# Swapping side chains on a minibinder for an IS200-like transposase protein

The target is a bacterial transposase IS200-like domain-containing protein.

Target sequence: MRQGQRREKEPKPKTCASGRKRKMSTKYKIRDQSKLHSITFSVVEWVDVFTRNLYKDILVENLKYCQENKGLILYAWCIMTNHVHLIICSEEGYNQEDILRDFKKFTSKKLVSVIEDNNQESRKNWMLWLFRSAGEKNGNNKNHQFWQQDNHPIELSTNEMMQQRLDYIHNNPVEAGIVDNPEDYLYSSARDYAGIKGLLEVEFIQ

Starting binder sequence: DDALLAAIEEILNRMEALPPDDEEYQDAVRFARRRLQRFRERGDFSGVAERFKFILEWLIREAAEAQ

This is the structural model for those sequences.
Amino acid sequence: MRQGQRREKEPKPKTCASGRKRKMSTKYKIRDQSKLHSITFSVVEWVDVFTRNLYKDILVENLKYCQENKGLILYAWCIMTNHVHLIICSEEGYNQEDILRDFKKFTSKKLVSVIEDNNQESRKNWMLWLFRSAGEKNGNNKNHQFWQQDNHPIELSTNEMMQQRLDYIHNNPVEAGIVDNPEDYLYSSARDYAGIKGLLEVEFIQ
Amino acid sequence: DDALLAAIEEILNRMEALPPDDEEYQDAVRFARRRLQRFRERGDFSGVAERFKFILEWLIREAAEAQ
């Protein structure tokens, strides 16, 4: 039973009732659902949770779920030790920010639960402390926060931008010293682009 | 901001020298040192003290309980 929770209704957008314009903070937003976006999101406090394959497999499993059930179109992916890179779009009728919110909500609960229950996780107590502390900072004393809130979307409007971002994402594990060649890393789409079957189906850029 | 990073490093040095002599506590110190090194490499010191608040609170609590 993957996602038995009903999606909660969102509150109506706030409107500024005063005649003075509010200063809008700079926010990372997806402005055009028809465009590919590069997405990066990180674990709170940059905790290196994803040094264990068990935790990476949870992300892979849930990306596959989003492809099958949430309208996710995945062009590229890479799971680093404390952050995730994606290049995505959505099927018609779906919203990329909603997909990301649902993915992060479900994986947050699952990962915290798996960490709590993992007797082989020697980092358990300080990691859970950090997640709980981050949740309290955001006014939610009963919930852990696993992911940082921002997704850092970058709209990829040209083939040149798409190719540059794809190369950047696939080279991350080489730059981090995890593997010698991008396609050697199991937890990215670099394999698929090199003609080797990877863990997730991807739509190819070009 | 070198002075702020040096102050944080000195705190971590003191925490590393304190009991408890256990693997998880020392791993938390190593995590905090890796974060400090990232701040040095990036050169972005915005909010650095706040970024260490939670891990230092945990370390202080654990060190006190070991006494």

Nothing here is measured in a lab: every structure and every effect on binding is a computed prediction.

What happens if the binder's second helix takes two swaps, aspartate 27 to serine and phenylalanine 31 to histidine?

Prediction: The variant is a far better predicted binder and becomes the best design so far. Ser27 keeps the hydrogen bond that aspartate makes to the target's Trp126, without the charge. His31 still rests against the target's Val47 and Trp126, and trades contact with Leu130 for a hydrogen bond to the backbone of Glu45. The binder's Arg35 also gains contact with the target's Trp46. A polar ring may suit this mix of greasy side chains and exposed backbone, though the two swaps share the credit.

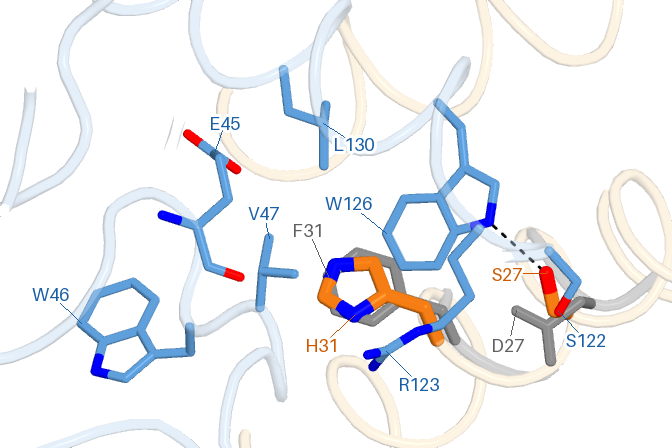
Phenylalanine 31 to histidine and aspartate 27 to serine, with old side chains in gray, new ones in orange and target residues, including Glu45, Val47 and Trp126, in blue. In every panel, a dashed line is a polar contact in that particular model; the text goes by what most predictions agree on, which may be fewer bonds.

What about serine 27 to aspartate and histidine 31 to isoleucine, with tryptophan 58 to arginine in the third helix?

Prediction: Predicted binding is greatly reduced. The variant has no reliable placement on the target, so its contacts are unknown. In the best design so far, Trp58 lies against the target's Asn125, Trp126 and Trp129, and a flexible, charged arginine is plausibly a poor substitute for that broad ring.

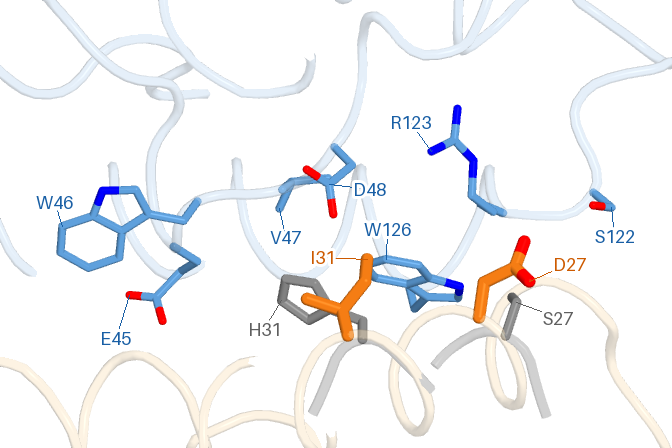
An overlay of histidine 31 to isoleucine and serine 27 to aspartate, near the target's Val47 and Trp126.

How does the third helix respond to arginine 51 to histidine, phenylalanine 54 to tryptophan and arginine 61 to glutamate?

Prediction: This is a much poorer predicted binder. Position 51 moves from the target's Trp46 to Trp129, while position 54 leaves Ser133 and Lys137 for Asn125, Trp126 and Trp129, losing its backbone hydrogen bond. Glu61 has no lasting contact where arginine meets the target's Trp129. The helix appears to find new partners at the cost of better ones.

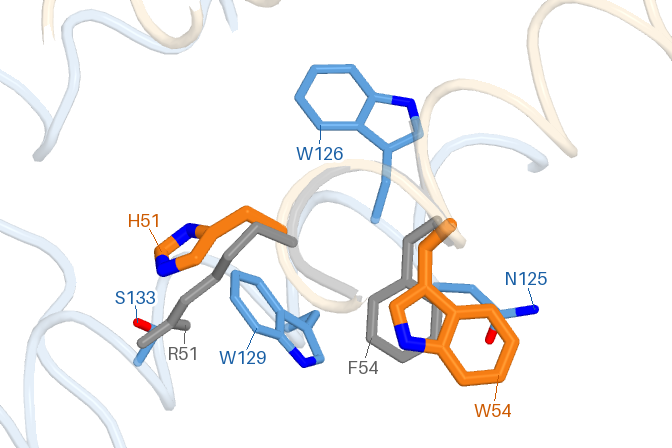
An overlay of phenylalanine 54 to tryptophan and arginine 51 to histidine, with the target's Trp126, Trp129 and Ser133.

What if that helix instead takes glutamate 50 to proline, isoleucine 55 to leucine and tryptophan 58 to histidine?

Prediction: Predicted binding falls sharply, and no trustworthy pose emerges. Glu50 only grazes the target, but Ile55 and Trp58 together cover the target's Trp126, Trp129 and Leu130. Histidine offers less surface for that job and proline can disturb a helix, so several causes are possible.

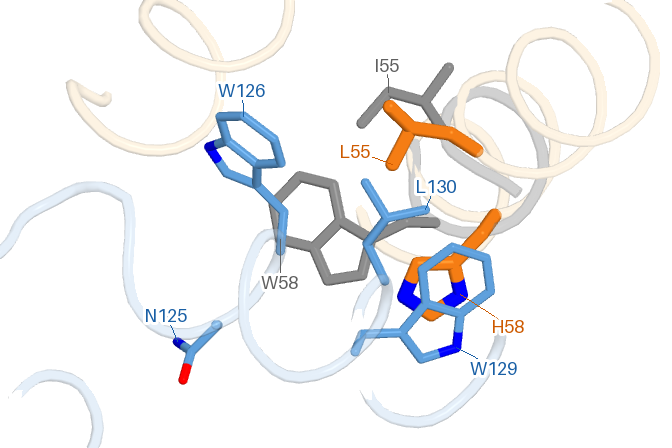
Tryptophan 58 to histidine and isoleucine 55 to leucine, beside the target's Trp126, Trp129 and Leu130.

What comes of glutamate 24 to glutamine in the second helix, plus arginine 51 to tyrosine and glutamate 57 to phenylalanine in the third?

Prediction: The result is a far poorer predicted binder. Glu24 hydrogen bonds to the backbone of the target's Asn125 and Trp126 and to the Asn125 side chain. Gln24 bonds to the backbone of Ser122 and Asn125 and lets go of Trp126. Tyr51 shifts from the target's Trp46 to Glu45, and Phe57 settles against Trp129. Any gain in packing may be outweighed by the lost bonds and by the binder's Glu50 approaching the target's like-charged Glu45.

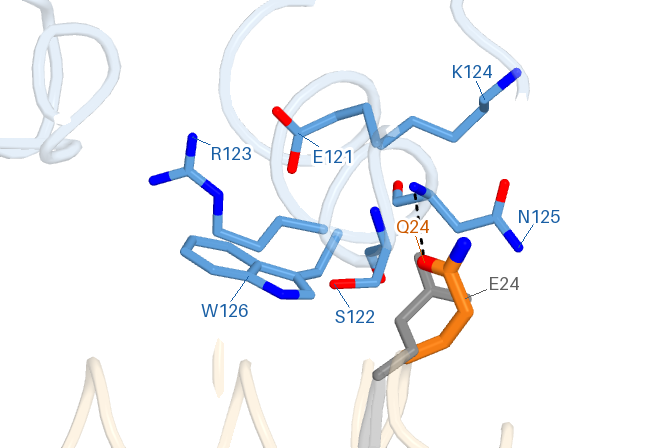
Glutamate 24 to glutamine, among the target's Ser122, Asn125 and Trp126.

How do glutamate 24 to serine, serine 27 to isoleucine and arginine 35 to phenylalanine fare, all in the second helix?

Prediction: They greatly reduce predicted binding, leaving the pose uncertain. Serine is probably too short to reproduce the hydrogen bonds of Glu24, and an isoleucine side chain cannot make the one from Ser27 to the target's Trp126.

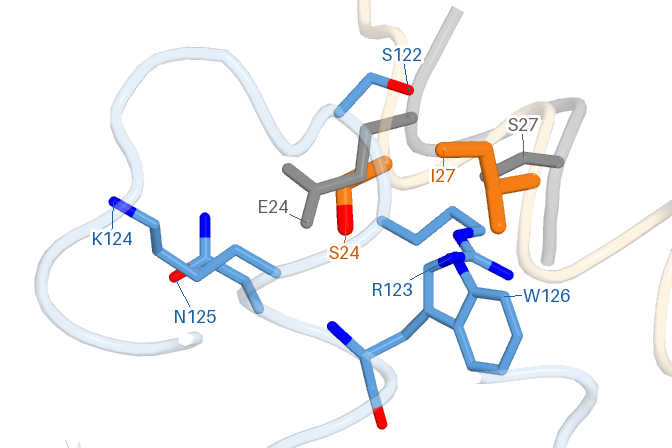
An overlay of glutamate 24 to serine and serine 27 to isoleucine, near the target's Asn125 and Trp126.

What follows from glutamate 10 to arginine in the first helix and phenylalanine 54 to proline in the third?

Prediction: This trial gives a much poorer predicted binder. Position 10 has no steady hold on the target in either form, yet the binder shifts. Position 54 moves from the target's Ser133 and Lys137 onto Trp126 and Trp129, and the binder's Glu24 gives up its bonds to the target's Asn125 for Thr51 and Arg52.

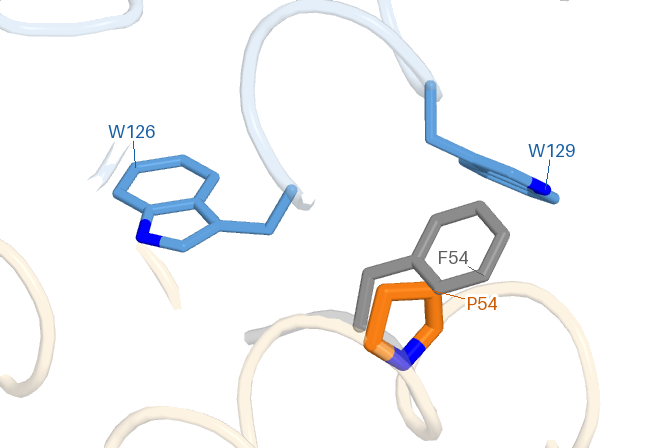
An overlay of phenylalanine 54 to proline, with the target's Trp126 and Trp129.

And if phenylalanine 54 to proline comes with methionine 15 to alanine in the first helix and proline 19 to leucine in the following loop?

Prediction: Predicted binding is improved, and all three swaps pass into the new best design so far. Pro54 keeps the backbone hydrogen bond to the target's Trp129 and the contact with Ser133, though not Lys137. The binder's Glu23 now meets the target's Ser122, and Ser27 gains packing against Trp126 as Glu24 withdraws from it. Positions 15 and 19 make no lasting target contact, so the contacts do not fully explain the gain. Proline 54 appears in both a loss and a gain, which suggests that the accompanying swaps matter.

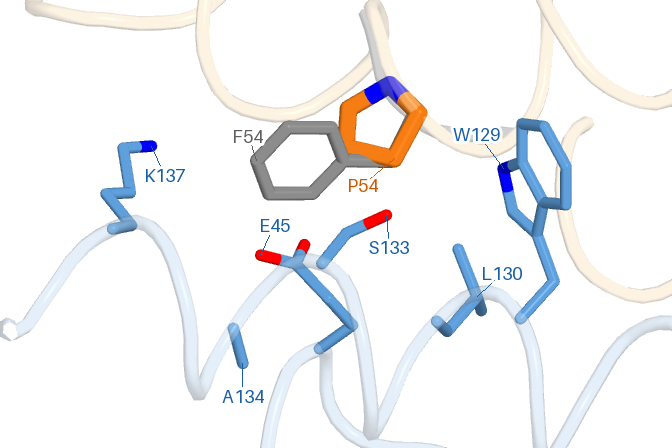
Phenylalanine 54 to proline, beside the target's Trp129, Ser133 and Lys137.

What is the effect of histidine 31 to alanine, glutamate 50 to aspartate and arginine 61 to glutamate?

Prediction: Predicted binding drops steeply, and the binder cannot be placed with confidence. Alanine removes the ring that covers the target's Val47 and Trp126, while glutamate replaces the long arginine lying on Trp129. Either loss could be responsible.

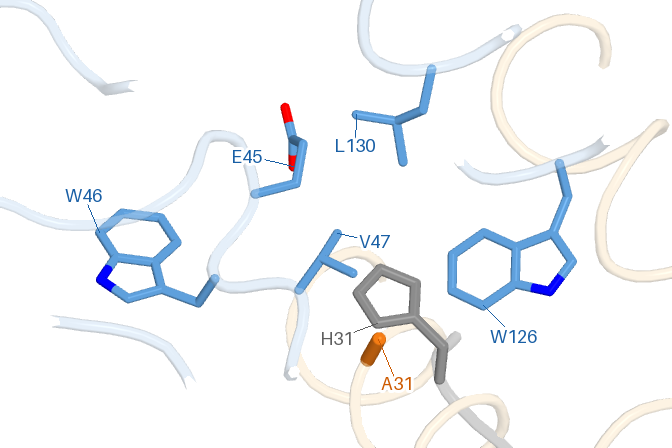
Histidine 31 to alanine, near the target's Val47, Trp126 and Leu130.

How about alanine 28 to tryptophan in the second helix and arginine 51 to lysine in the third?

Prediction: The pair makes a far poorer predicted binder, with no dependable pose. Ala28 sits directly against the target's Trp126, where a bulky ring probably has no room. Arg51 only brushes the target's Glu45 and Trp46, making its mild swap the less likely cause.

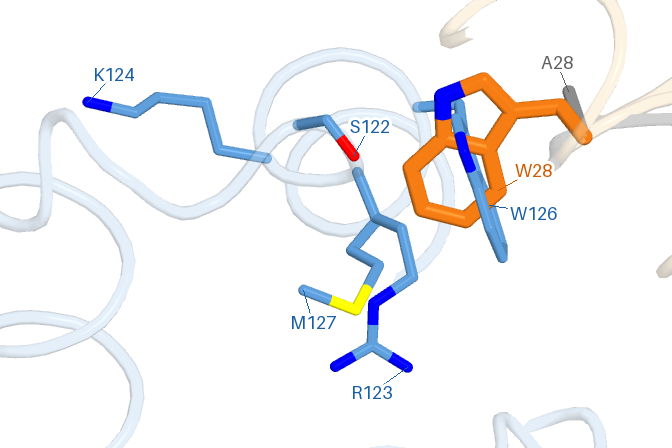
An overlay of alanine 28 to tryptophan, with the target's Arg123, Trp126 and Met127.

Where do histidine 31 to phenylalanine, arginine 35 to glutamine and arginine 61 to alanine lead?

Prediction: Predicted binding is reduced. Phe31 adds contacts with the target's Glu45 and Leu130, Gln35 exchanges packing on Trp46 for a hydrogen bond to Glu45, and Ala61 no longer reaches Trp129. The binder also shifts, carrying its Glu24 from the target's Asn125 to Thr51. The new contacts seem not to repay the lost ones.

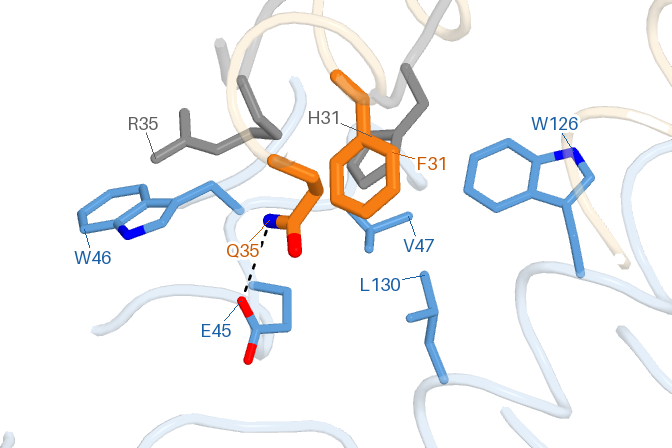
Histidine 31 to phenylalanine and arginine 35 to glutamine, beside the target's Glu45, Trp46 and Val47.

What do alanine 28 to threonine, arginine 35 to proline and arginine 51 to glutamate do together?

Prediction: They yield a much poorer predicted binder whose position is unresolved. Threonine may crowd the target's Trp126, proline may bend the second helix where it meets the target's Trp46, and Glu51 could be repelled by the target's Glu45.

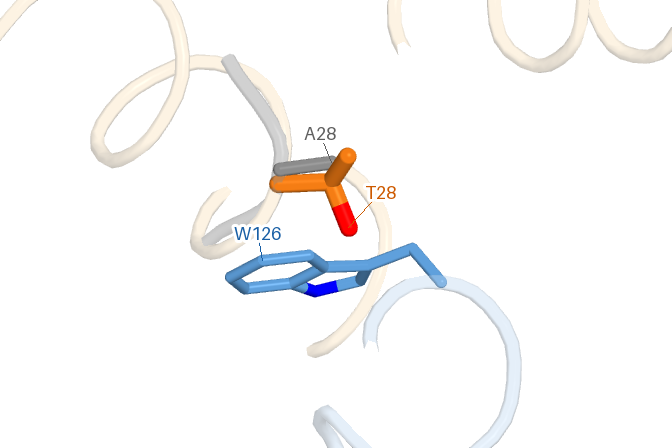
An overlay of alanine 28 to threonine, against the target's Trp126.

What happens with histidine 31 to isoleucine, proline 54 to phenylalanine and arginine 61 to tyrosine?

Prediction: Predicted binding is reduced by a wide margin, and the binder adopts a different pose. Phe54 takes over the target's Val47 and Trp126 from position 31, Ile31 ends up at the target's Ile178, and Tyr61 has no stable partner. This hints that a ring at 31 helps set the binder's orientation.

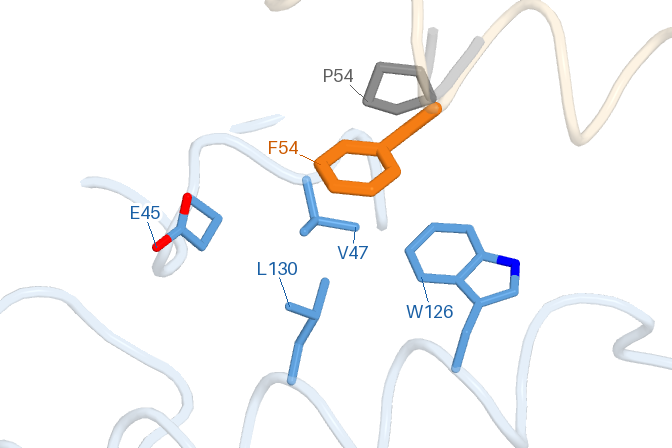
An overlay of proline 54 to phenylalanine, with the target's Val47, Trp126 and Leu130.

How does the second helix take glutamate 23 to phenylalanine, glutamate 24 to lysine and arginine 35 to phenylalanine?

Prediction: The variant is a far poorer predicted binder, without a credible pose. The three original residues touch the target's Ser122, Asn125 and Trp46, respectively. Removing two negative charges and adding a lysine may be unfavorable so near the target's Arg123 and Lys124.

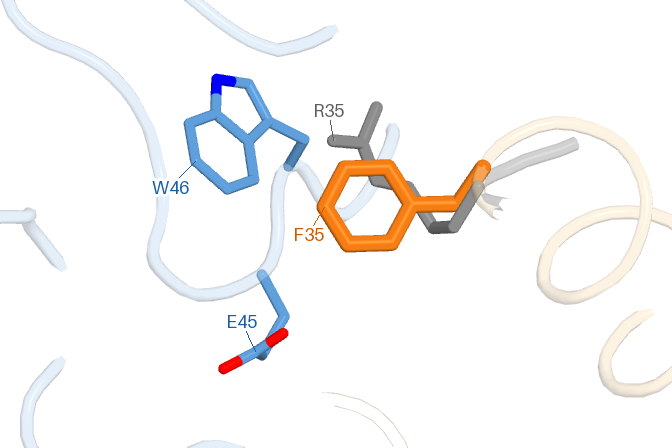
An overlay of arginine 35 to phenylalanine, near the target's Glu45 and Trp46.

What if serine 27 to aspartate and histidine 31 to phenylalanine restore two starting residues?

Prediction: This is a poorer predicted binder. Asp27 hydrogen bonds to the target's Ser122 instead of Trp126. Phe31 reaches the target's Leu130, but the binder's Ile55 loses that contact, and its Arg35 leaves the target's Trp46. Serine and histidine again come out ahead as a pair. The best design so far no longer shows the bond from His31 to the target's Glu45, so that bond is unlikely to be the whole reason.

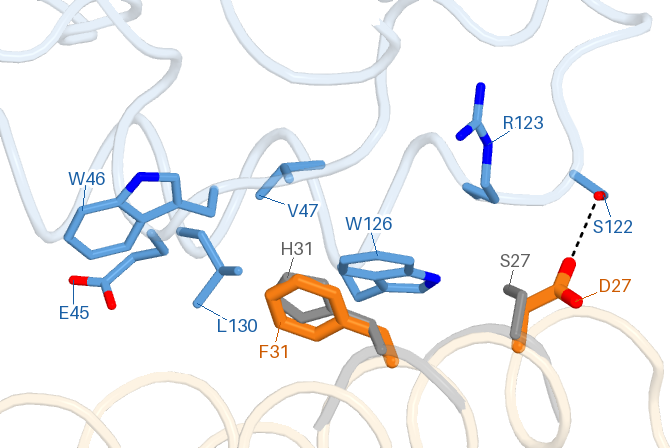
Histidine 31 to phenylalanine and serine 27 to aspartate, among the target's Val47, Ser122, Trp126 and Leu130.

What results from glutamate 24 to tyrosine, arginine 34 to histidine and arginine 38 to serine, along the second helix?

Prediction: Predicted binding is much reduced, and the placement is too uncertain to read contacts from. In the best design so far, Glu24 hydrogen bonds to the target's Asn125, Arg34 forms a salt bridge with Asp48, and Arg38 skims Asn82. Disturbing either of the first two interactions could explain the drop.

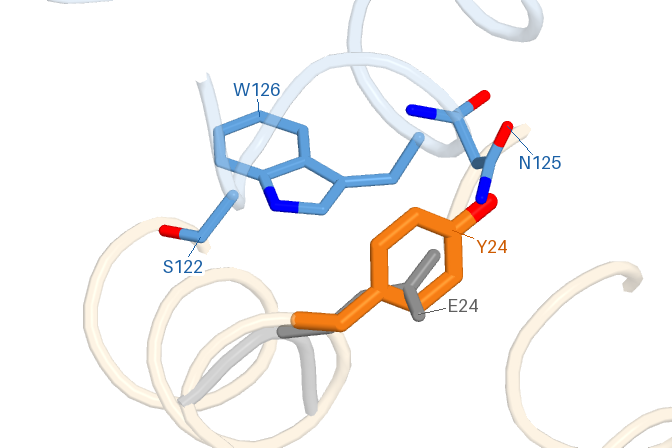
An overlay of glutamate 24 to tyrosine, with the target's Ser122, Asn125 and Trp126.

How do glutamate 24 to histidine, alanine 28 to serine and isoleucine 55 to arginine play out?

Prediction: A far poorer predicted binder results, with no settled pose. Ile55 lies against the target's Trp126 and Leu130, a greasy spot where arginine's charge would probably be costly to bury. Ser28 adds polarity at the same patch, and His24 may not keep the bond to the target's Asn125.

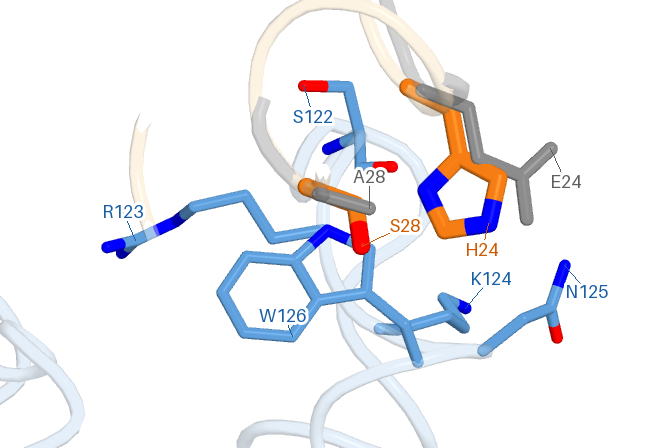
An overlay of glutamate 24 to histidine and alanine 28 to serine, near the target's Asn125 and Trp126.

What about arginine 34 to leucine and arginine 38 to lysine in the second helix?

Prediction: Predicted binding is essentially unchanged, and the swaps are not kept. Leu34 only grazes the target's Asp48, and Lys38 has no regular contact. The Arg34 salt bridge thus looks dispensable, although a new one between the binder's Glu50 and the target's Lys137 may compensate. This points to Tyr24 as the likelier problem in the earlier trial that replaces both arginines.

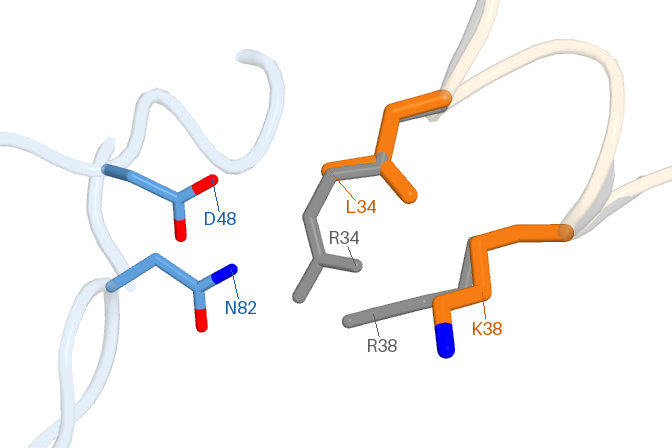
Arginine 34 to leucine and arginine 38 to lysine, beside the target's Asp48 and Asn82.

The best design overall comes from the eighth trial and is a far better predicted binder than the start, with a confidently modelled interface. It carries methionine 15 to alanine, proline 19 to leucine, aspartate 27 to serine, phenylalanine 31 to histidine and phenylalanine 54 to proline.

Final sequence: DDALLAAIEEILNRAEALLPDDEEYQSAVRHARRRLQRFRERGDFSGVAERFKPILEWLIREAAEAQ

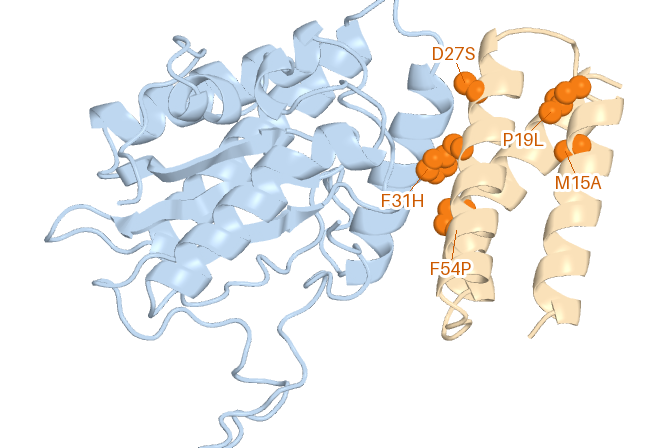
The whole final complex, with the target in pale blue, the binder in pale orange and side chains that differ from the start as orange spheres.

The predictions favor a binder that wraps two helices around the target's Trp126 and Trp129. On the binder's second helix, that means glutamate at 24 to hydrogen bond with the target's Asn125, a small alanine at 28, and a small, neutral hydrogen-bonding residue at 27 paired with histidine at 31, whose ring covers the target's Val47 and Trp126. Arg35 extends the interface to the target's Trp46. On the third helix, the favored set is a hydrophobic Ile55 against the target's Trp126 and Leu130, a broad Trp58 across both tryptophans, and a long Arg61 along Trp129. Position 54 can hold phenylalanine or, in some settings, proline.

Every trial combines swaps, so the lessons for single positions are inferences. With that caution, the predictions argue against replacing the binder's Glu24, enlarging Ala28, removing the ring at 31, putting a charge at 55, or giving up Trp58 or Arg61. Positions 34 and 38 look more forgiving, while extra contacts that come with a shifted pose bring no predicted benefit.